The difficulty at this site is that grease and charge sit side by side. The target, a protein labelled glutathione peroxidase from Rheinheimera (the sequence may be only one of its domains), offers a shallow patch built mostly of strands. Aliphatic and aromatic side chains form its middle, while acidic and basic ones crowd the rim. A binder needs nonpolar groups that bury well in the middle and polar or charged groups that satisfy the edge. The binder here is an antibody Fv, a heavy-chain and a light-chain variable domain. Every structure and every binding outcome described below is computed, not measured, so whether any of these designs really binds is unknown.

Target sequence: MNDTVKNDTARPELPDRLSVNPRSKHYVAAIFEHDIGIKLNGKERFDVEEYCISEGWVKVAAAKALDRRGQPLLMTLKGTVEAFYR

Starting design: VH: QVQLVQSGAEVKKPGASVKVSCKASGYTFTKHVMHWVRQAPGQGLEWMGYIDPENGETEYNQKFKDRVTMTRDTSTSTVYMELSSLRSEDTAVYYCARADKDPLIIRYWGQGTLVTVSS VL: DVVMTQSPLSLPVTLGQPASISCRSSQSLLLIGVGQQLHWFQQRPGQSPRRLIYKASNRSSGVPDRFSGSGSGTDFTLKISRVEAEDVGVYYCSQGKRTPVTFGGGTKVEIK

The predicted pose of the binder on its target:
Amino acid sequence: MNDTVKNDTARPELPDRLSVNPRSKHYVAAIFEHDIGIKLNGKERFDVEEYCISEGWVKVAAAKALDRRGQPLLMTLKGTVEAFYR
Amino acid sequence: QVQLVQSGAEVKKPGASVKVSCKASGYTFTKHVMHWVRQAPGQGLEWMGYIDPENGETEYNQKFKDRVTMTRDTSTSTVYMELSSLRSEDTAVYYCARADKDPLIIRYWGQGTLVTVSS
Amino acid sequence: DVVMTQSPLSLPVTLGQPASISCRSSQSLLLIGVGQQLHWFQQRPGQSPRRLIYKASNRSSGVPDRFSGSGSGTDFTLKISRVEAEDVGVYYCSQGKRTPVTFGGGTKVEIK
Repeated sequence: MNDTVKNDTARPELPDRLSVNPRSKHYVAAIFEHDIGIKLNGKERFDVEEYCISEGWVKVAAAKALDRRGQPLLMTLKGTVEAFYR
Repeated sequence: QVQLVQSGAEVKKPGASVKVSCKASGYTFTKHVMHWVRQAPGQGLEWMGYIDPENGETEYNQKFKDRVTMTRDTSTSTVYMELSSLRSEDTAVYYCARADKDPLIIRYWGQGTLVTVSS
Repeated sequence: DVVMTQSPLSLPVTLGQPASISCRSSQSLLLIGVGQQLHWFQQRPGQSPRRLIYKASNRSSGVPDRFSGSGSGTDFTLKISRVEAEDVGVYYCSQGKRTPVTFGGGTKVEIK
């Protein structure tokens, strides 16, 4: 665990990994109260369902594929990931 | 001053095709995705697809993918939607609608084009 | 496809009174960075739709402050604090998280 900074008085630190899925351990409800942006390889994306900065990927819905529960399958796009507050 | 001005009403017979135009002004044409949405008389809104005018890439609602073609002409800032093999249930008002910077957030709508399909 | 369910389908209201319209989606509309992908449109009689609210709670430019949106995840509400005669029309919610873009069935607001 390489958490070297804790900010108690401001917006939460953006985590290394974040998911919109409330069943994921990477879901952090408090962060979605803030306006953030995501870039992949320097280009802003508007379709991100999960990201990981250290591993260098985002997950987006695959166009026509569904999982066994009927939800869109996610595909992984690799690259340099930036997350930032607006 | 974003304006989307569509071509006029059309009357068609079953089996024909229709091509509706949407001329855009008041913004940089290639920077915003254009959607097409239709509304049958007395009914709700139905998404048909979109085109990215920068590169011409499209995504169509699966319901229409074999019958719809969307194109654009950047020199005239105009998008087109063509629907082929028309049926009476295709009678509707057809809207072009421009997205915000986020491509799936629709903001501005054209005036609509009534297409009537009758024998 | 994401199914959008509005209620009520018809909403007769008295001028000056509040109105509330519910929209429920079959799956969460949250995306990272862009927020809740739920949008509200108004269609006055004989007119094209006009956007009122985007991303659940943001009013579009030129929309009166009597309109407000709230909700998150799958449950969303549009409120009109004091209904005026010009508010007559059909209101649609829409999701922008996944294609196909889908709309609720509409709520017809009328003055009684």

Residue numbers simply count along each chain as shown and follow no antibody numbering scheme.

In the starting design, the first light-chain loop (CDR-L1) does most of the work. Light-chain Ile32 lies at the center, against target Leu18, Val20, Phe32, Ile38 and Tyr51, with a backbone-to-backbone hydrogen bond to target Val48. Light-chain Leu30 covers target Val20 and Phe32, Leu31 lies on target Asp47 and Glu49, and Val34 touches target Phe46. In the third light-chain loop (CDR-L3), Lys97 and Arg98 form salt bridges with target Glu49, and Arg98 also covers target Pro72. Heavy-chain Asp102 and Pro103, in CDR-H3, rest on target Phe46. This design is the first baseline.

Trial 1 combines heavy-chain Pro103Tyr with light-chain Val34Ile and Arg98Leu. Introducing these three mutations is predicted to lower binding to the target. In the baseline, Pro103 and Val34 both touch target Phe46, while Arg98 pairs with Glu49 and covers Pro72. The model does not place the variant reliably, so its new contacts cannot be read. Leucine cannot replace arginine's charge, but with three changes made together, none can be singled out. The baseline stays.

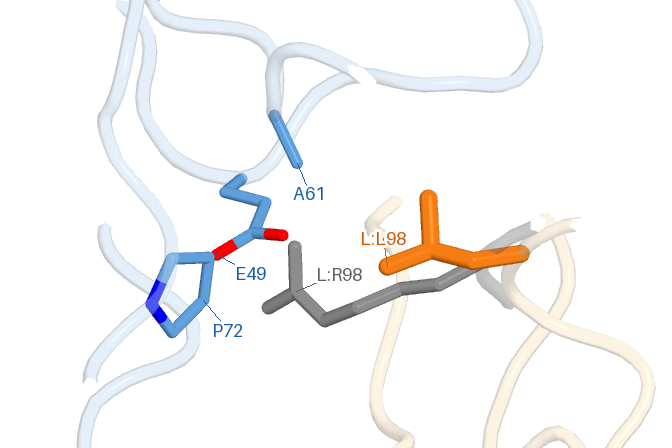
Light-chain Arg98Leu near target Glu49, Ala61 and Pro72, with the old side chain in gray, the new one in orange and the target's residues in blue. Here and below, any dashes link polar atoms that lie close in one sampled model; the text goes by what most predictions agree on, which may be fewer bonds.

Trial 2 makes one mutation in CDR-L1, light-chain Gly33Leu. Scored against the baseline, the variant is judged worse in predicted binding. Gly33 has only marginal contact with target Asp35, Ile36, Gly37 and Arg86, and the leucine variant has no dependable predicted placement. A likely reason is size: a bulky side chain is added where the baseline has none. The baseline stays.

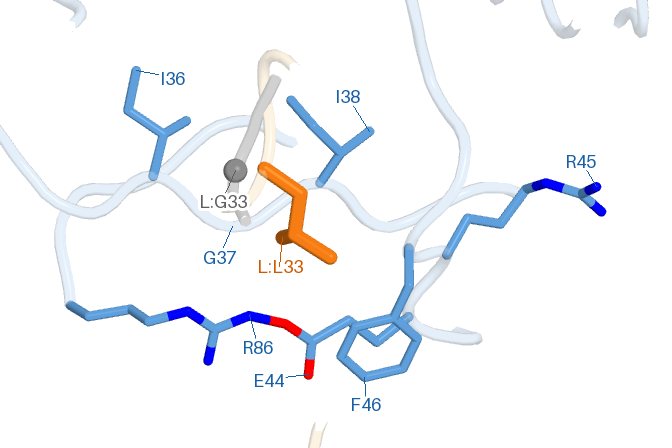
Light-chain Gly33Leu near target Ile36, Gly37, Ile38, Glu44, Arg45, Phe46 and Arg86.

Trial 3 returns to CDR-L3 with light-chain Arg98Ser alone. What happens to predicted binding with this mutation is that it stays about where it was. That is instructive, because Ser98 keeps no steady contact with the target: both the salt bridge to Glu49 and the cover over Pro72 disappear. Light-chain Gln27 now lies on Pro72, and heavy-chain Lys65 no longer sits near the like-charged target Lys64. These shifts may offset the loss. The mutation is not carried forward.

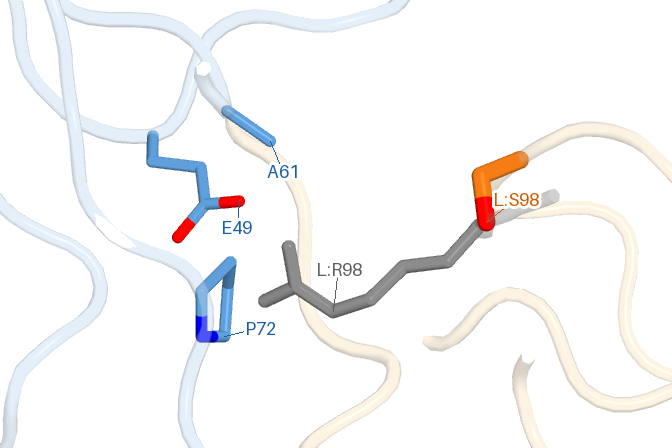
Light-chain Arg98Ser near target Glu49, Ala61 and Pro72.

Trial 4 rewrites the heart of CDR-L1 with light-chain Leu30Val, Leu31Ile and Ile32Gly. Introducing the three together is predicted to lower binding to the target. The baseline residues cover much of the nonpolar middle, and Ile32 alone reaches from target Leu18 to Tyr51. The variant's pose is too uncertain to show what replaces those contacts. Glycine has no side chain to fill the center, which may contribute, but the trial does not separate the three changes. The baseline stays.

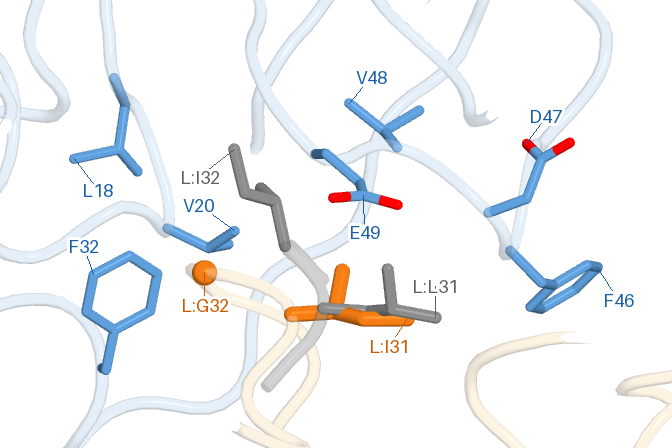
Light-chain Ile32Gly and Leu31Ile, laid onto the earlier design's pose, near target Leu18, Val20, Phe32, Phe46, Asp47, Val48 and Glu49.

Trial 5 tests light-chain Arg98Val. Scored against the baseline, this variant is judged worse in predicted binding. Valine can neither pair with target Glu49 nor reach as far as arginine, and the model gives it no trustworthy pose. Losing the salt bridge cannot be the whole explanation, since serine loses it too at little predicted cost. A nonpolar side chain beside an acid may be the poorer substitute. The baseline stays.

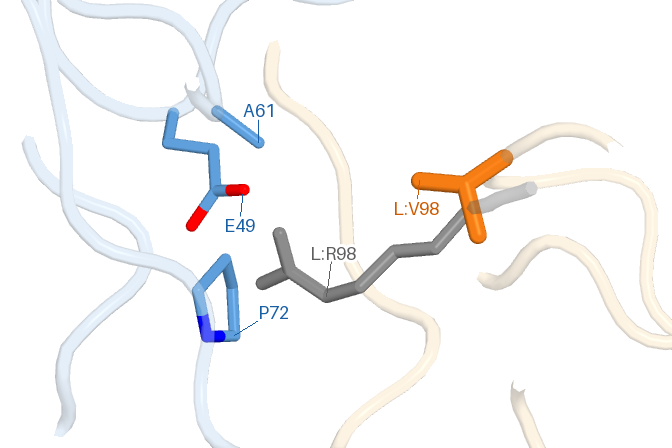
Light-chain Arg98Val near target Glu49, Ala61 and Pro72.

Trial 6 places a charge at the center with light-chain Ile32Asp. What happens to predicted binding is that it goes down. Isoleucine sits among target Leu18, Val20, Phe32 and Ile38, with Glu49 and Glu50 close by. Aspartate would bring a negative charge both to nonpolar surroundings and toward those acids, which plausibly explains the loss, although the variant's own placement is unreliable. The baseline stays.

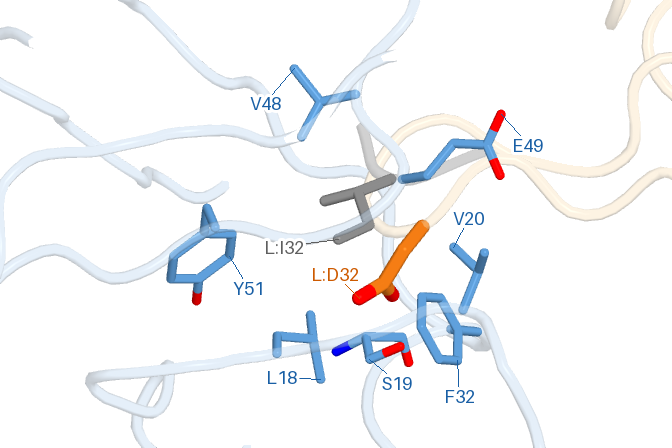
Light-chain Ile32Asp, laid onto the earlier design's pose, near target Leu18, Ser19, Val20, Phe32, Val48, Glu49 and Tyr51.

Trial 7 changes the neighboring residue, light-chain Leu31Asn. Introducing it is predicted to leave binding to the target about the same. Leu31 lies on target Asp47 and Glu49; Asn31 keeps the contact with Asp47, gives up Glu49, and forms a side-chain hydrogen bond to the backbone of Phe46. Elsewhere, light-chain Asp1 gains a salt bridge with target Lys64, and the backbone of light-chain Gly33 bonds to Arg86. The new polar contacts may balance the nonpolar contact lost. The mutation is not carried forward.

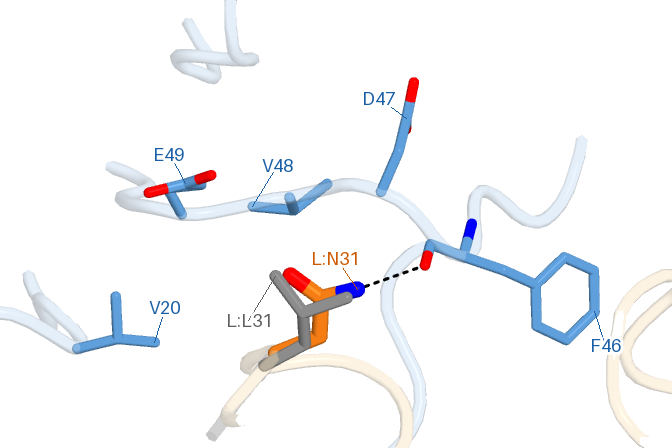
Light-chain Leu31Asn near target Val20, Phe46, Asp47, Val48 and Glu49.

Trial 8 keeps the positive charge in CDR-L3 but changes its carrier, with light-chain Arg98Lys. Scored against the baseline, the variant is judged worse in predicted binding. Arg98 both pairs with target Glu49 and covers Pro72, whereas Lys98 has no confidently modelled position. Charge alone evidently does not preserve the prediction, and the contacts do not say why lysine fares worse than uncharged serine. The baseline stays.

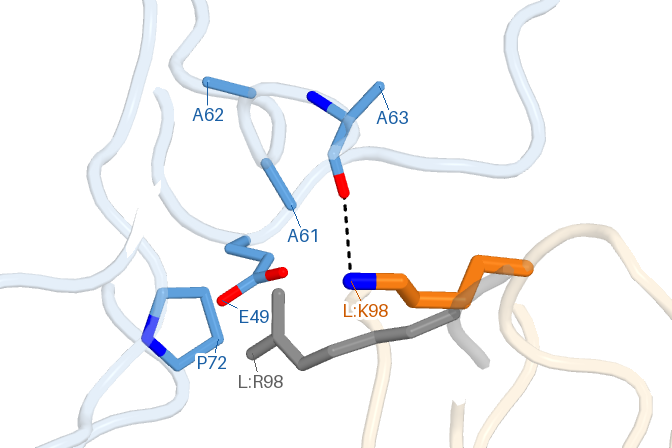
Light-chain Arg98Lys near target Glu49, Ala61, Ala62, Ala63 and Pro72.

Trial 9 introduces light-chain Leu31Pro. What happens to predicted binding is that it goes down. The baseline leucine rests on target Asp47 and Glu49, and no reliable arrangement emerges for the proline. Proline restricts the backbone, so it may disturb the loop that also positions Leu30 and Ile32. The baseline stays.

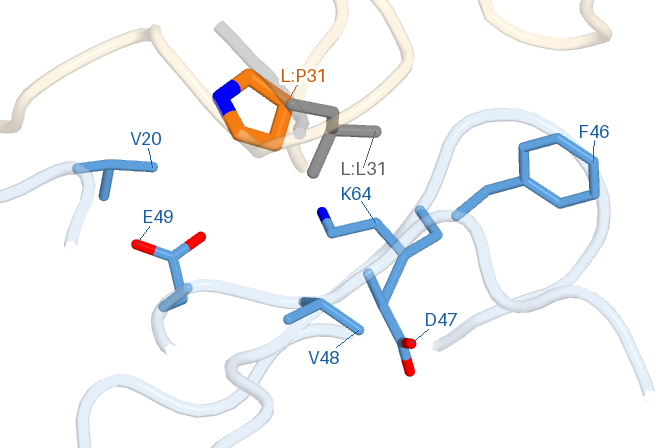
Light-chain Leu31Pro near target Val20, Phe46, Asp47, Val48, Glu49 and Lys64.

Trial 10 trims the central side chain by one carbon, with light-chain Ile32Val. Introducing it is predicted to raise binding to the target. Val32 keeps target Val20, Phe32, Ile38, Val48, Glu49 and Tyr51, along with the backbone hydrogen bond to Val48, but loses Leu18, Ser19 and Glu50. Fewer contacts do not explain a gain, so the cause remains open. The variant with Val32 becomes the new baseline.

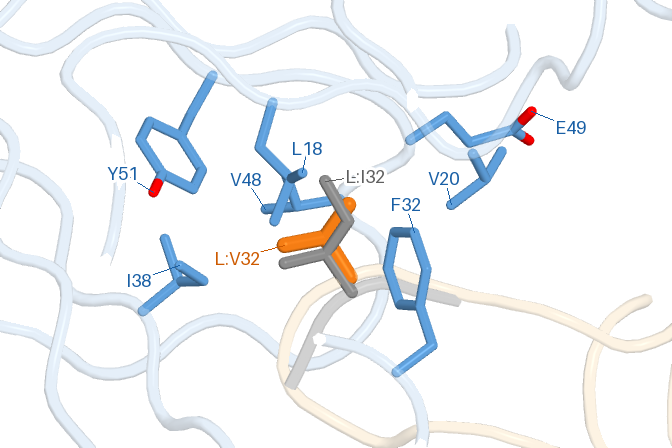
Light-chain Ile32Val near target Leu18, Val20, Phe32, Ile38, Val48, Glu49 and Tyr51.

Trial 11 strips a side chain away with light-chain Val34Gly. Scored against the baseline, the variant is judged far better in predicted binding. Val34 touches target Phe46, while Gly34 makes only slight contact with target Ile36. The gain therefore does not come from added side-chain contact; relief of crowding near Phe46 is a reasonable inference. Gly34 is carried forward, together with Val32.

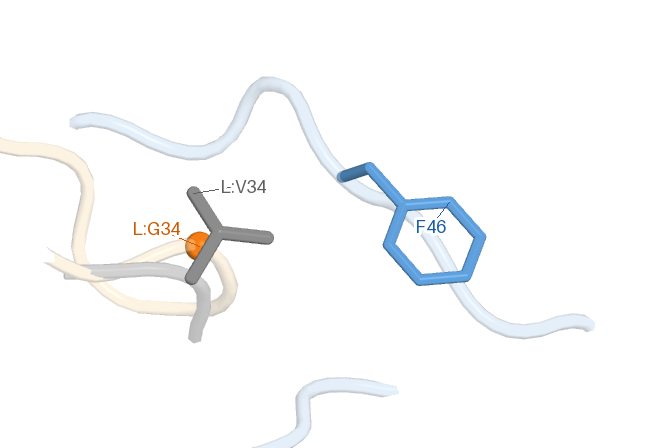
Light-chain Val34Gly near target Phe46.

Trial 12 combines heavy-chain His32Tyr, in CDR-H1, and Ile105Thr, in CDR-H3, with light-chain Val32Ile, which restores the starting residue at the center. What happens to predicted binding is that it goes up. Neither heavy-chain position has steady target contact before or after. Ile32 regains target Leu18 and Ser19, loses Glu49, and keeps the hydrogen bond to Val48. The backbones of light-chain Gly33 and Gly34 gain hydrogen bonds, to Arg86 and to the backbone of Phe46. Heavy-chain Pro103 leaves Phe46, and light-chain Lys55 loses a salt bridge with target Asp35. The added backbone bonds may help, but the credit cannot be divided among the mutations. All three enter the new baseline.

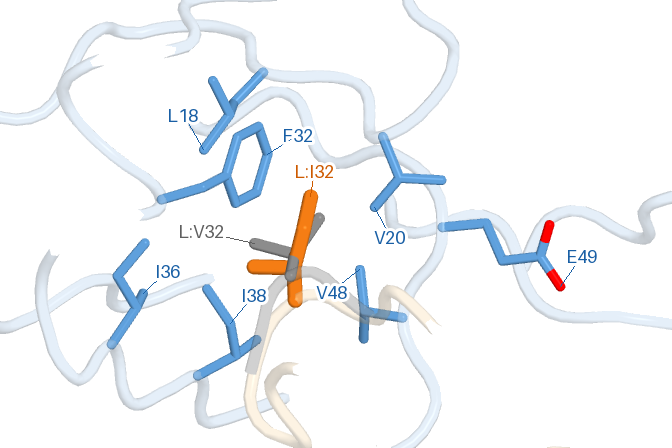
Light-chain Val32Ile near target Leu18, Val20, Phe32, Ile36, Ile38, Val48 and Glu49.

Trial 13 combines light-chain Ile32Leu, Gly33Ser and Lys97Ile. Introducing them is predicted to lower binding to the target by a large margin. Leu32 keeps every contact of Ile32 and adds Glu49 and Glu50, so the central contacts do not account for the drop. Ser33 exchanges its backbone bond to Arg86 for a side-chain bond to the backbone of Ile36, and Ile97 loses Lys97's slight contact with Glu49. The Gly34 backbone bond moves from Phe46 to Asp35, and light-chain Ser57 loses its hydrogen bond to target Lys6. No single change can be blamed. The baseline stays.

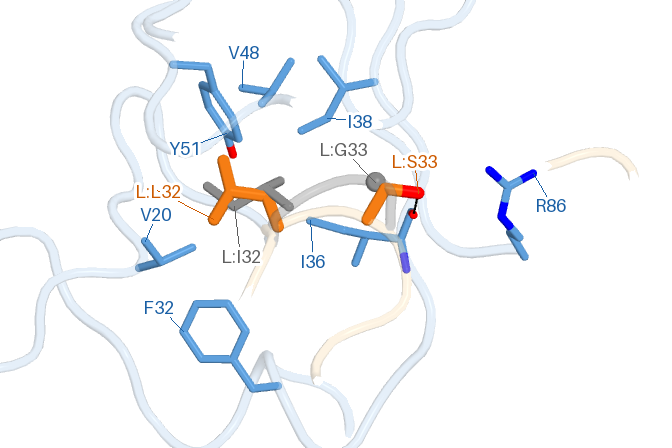
Light-chain Ile32Leu and Gly33Ser near target Val20, Phe32, Ile36, Ile38, Val48, Tyr51 and Arg86.

Trial 14 turns to CDR-H3 with heavy-chain Asp102Leu. Scored against the baseline, the variant is judged worse in predicted binding. Both aspartate and leucine rest on target Phe46, so the direct contact offers no explanation. The recorded difference lies elsewhere: light-chain Ser57 no longer bonds to target Lys6. Whether that causes the loss is unclear. The baseline stays.

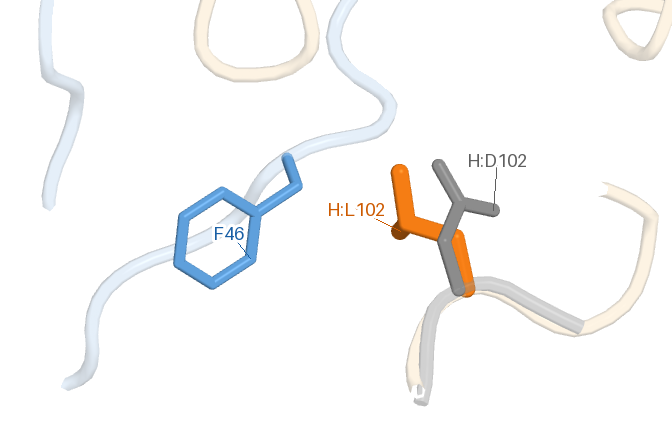
Heavy-chain Asp102Leu near target Phe46, with the old binder laid onto the new pose.

Trial 15 joins light-chain Leu30Met, Gly34Leu and Arg98Tyr. What happens to predicted binding is that it goes down, and by a large margin. Met30 still covers target Val20 and Phe32. Tyr98 bonds to Glu49 and covers Ala61 and Pro72, and Lys97 gains a salt bridge with Glu49. Leu34, however, puts a side chain back on Phe46 where Gly34 has a backbone hydrogen bond, and the Ser57 bond to Lys6 is lost. Renewed crowding at position 34 is a plausible contributor, not an isolated cause. The baseline stays.

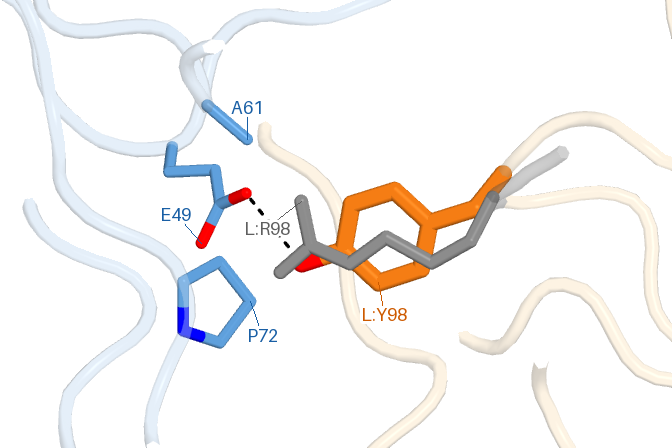
Light-chain Arg98Tyr near target Glu49, Ala61 and Pro72.

Trial 16 tests light-chain Leu31Tyr. Introducing it is predicted to lower binding to the target by a large margin. Tyr31 retains target Asp47 and Glu49 and adds Phe46, and Lys97 gains a salt bridge with Glu49. Yet the Gly34 backbone bond to Phe46 and the Ser57 bond to Lys6 both vanish. The larger aromatic ring may displace its neighbors, costing more than its own contacts return. The baseline stays.

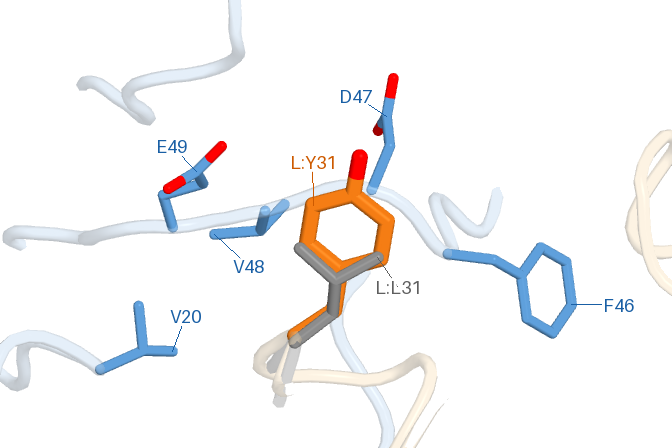
Light-chain Leu31Tyr near target Val20, Phe46, Asp47, Val48 and Glu49.

The overall best is therefore the baseline set in trial 12. It differs from the starting design by heavy-chain His32Tyr and Ile105Thr and light-chain Val34Gly, and its predicted binding is far better.

Final design: VH: QVQLVQSGAEVKKPGASVKVSCKASGYTFTKYVMHWVRQAPGQGLEWMGYIDPENGETEYNQKFKDRVTMTRDTSTSTVYMELSSLRSEDTAVYYCARADKDPLTIRYWGQGTLVTVSS VL: DVVMTQSPLSLPVTLGQPASISCRSSQSLLLIGGGQQLHWFQQRPGQSPRRLIYKASNRSSGVPDRFSGSGSGTDFTLKISRVEAEDVGVYYCSQGKRTPVTFGGGTKVEIK

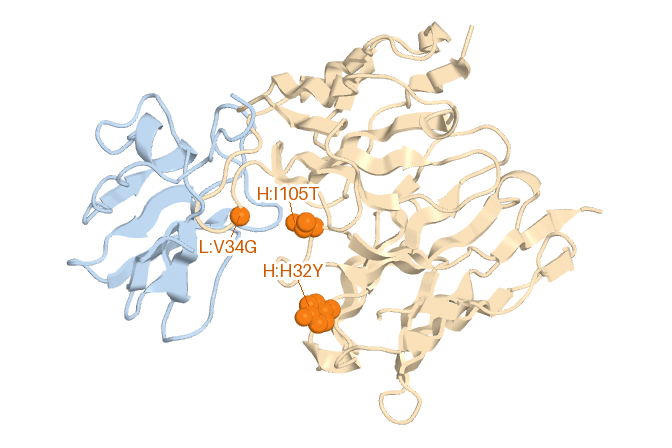
The whole final complex, with the target in pale blue, the binder in pale orange, and the side chains that differ from the start as orange spheres.

What this target wants, as far as the predictions show, is a light-chain CDR-L1 that is nonpolar at its center and slim beside it. Position 32 favors a branched aliphatic residue, isoleucine or valine, against target Val20, Phe32 and Ile38; aspartate is disfavored, while glycine and leucine appear only in losing combinations. Leu30 covers Val20 and Phe32, but its replacements were never tested alone. Position 31 accepts leucine or asparagine, and the predictions advise against proline and tyrosine.

Glycine is favored at positions 33 and 34. Leucine at 33 is predicted to hurt, and serine there is tested only in company. Gly34 brings the clearest gain, and the bulkier isoleucine and leucine at that position occur only in combinations that lose.

At the rim, Arg98 suits target Glu49 and Pro72. Serine is a tolerable substitute, but valine and lysine are not favored, so neither bulk nor charge alone is enough. In heavy-chain CDR-H3, Asp102 is preferred to leucine beside Phe46, and Lys101, never varied, pairs with target Glu44. The Ser57 bond to Lys6 is absent from every losing variant built on the final design, which makes it worth preserving, though its own value is untested. The separate contributions of heavy-chain Tyr32 and Thr105 also remain unresolved.

The broader lesson is that more contacts do not guarantee a better prediction. Here the models favor a well-filled nonpolar center, small residues where the loop runs close to the target, and caution about adding bulk that may disturb hydrogen bonds nearby.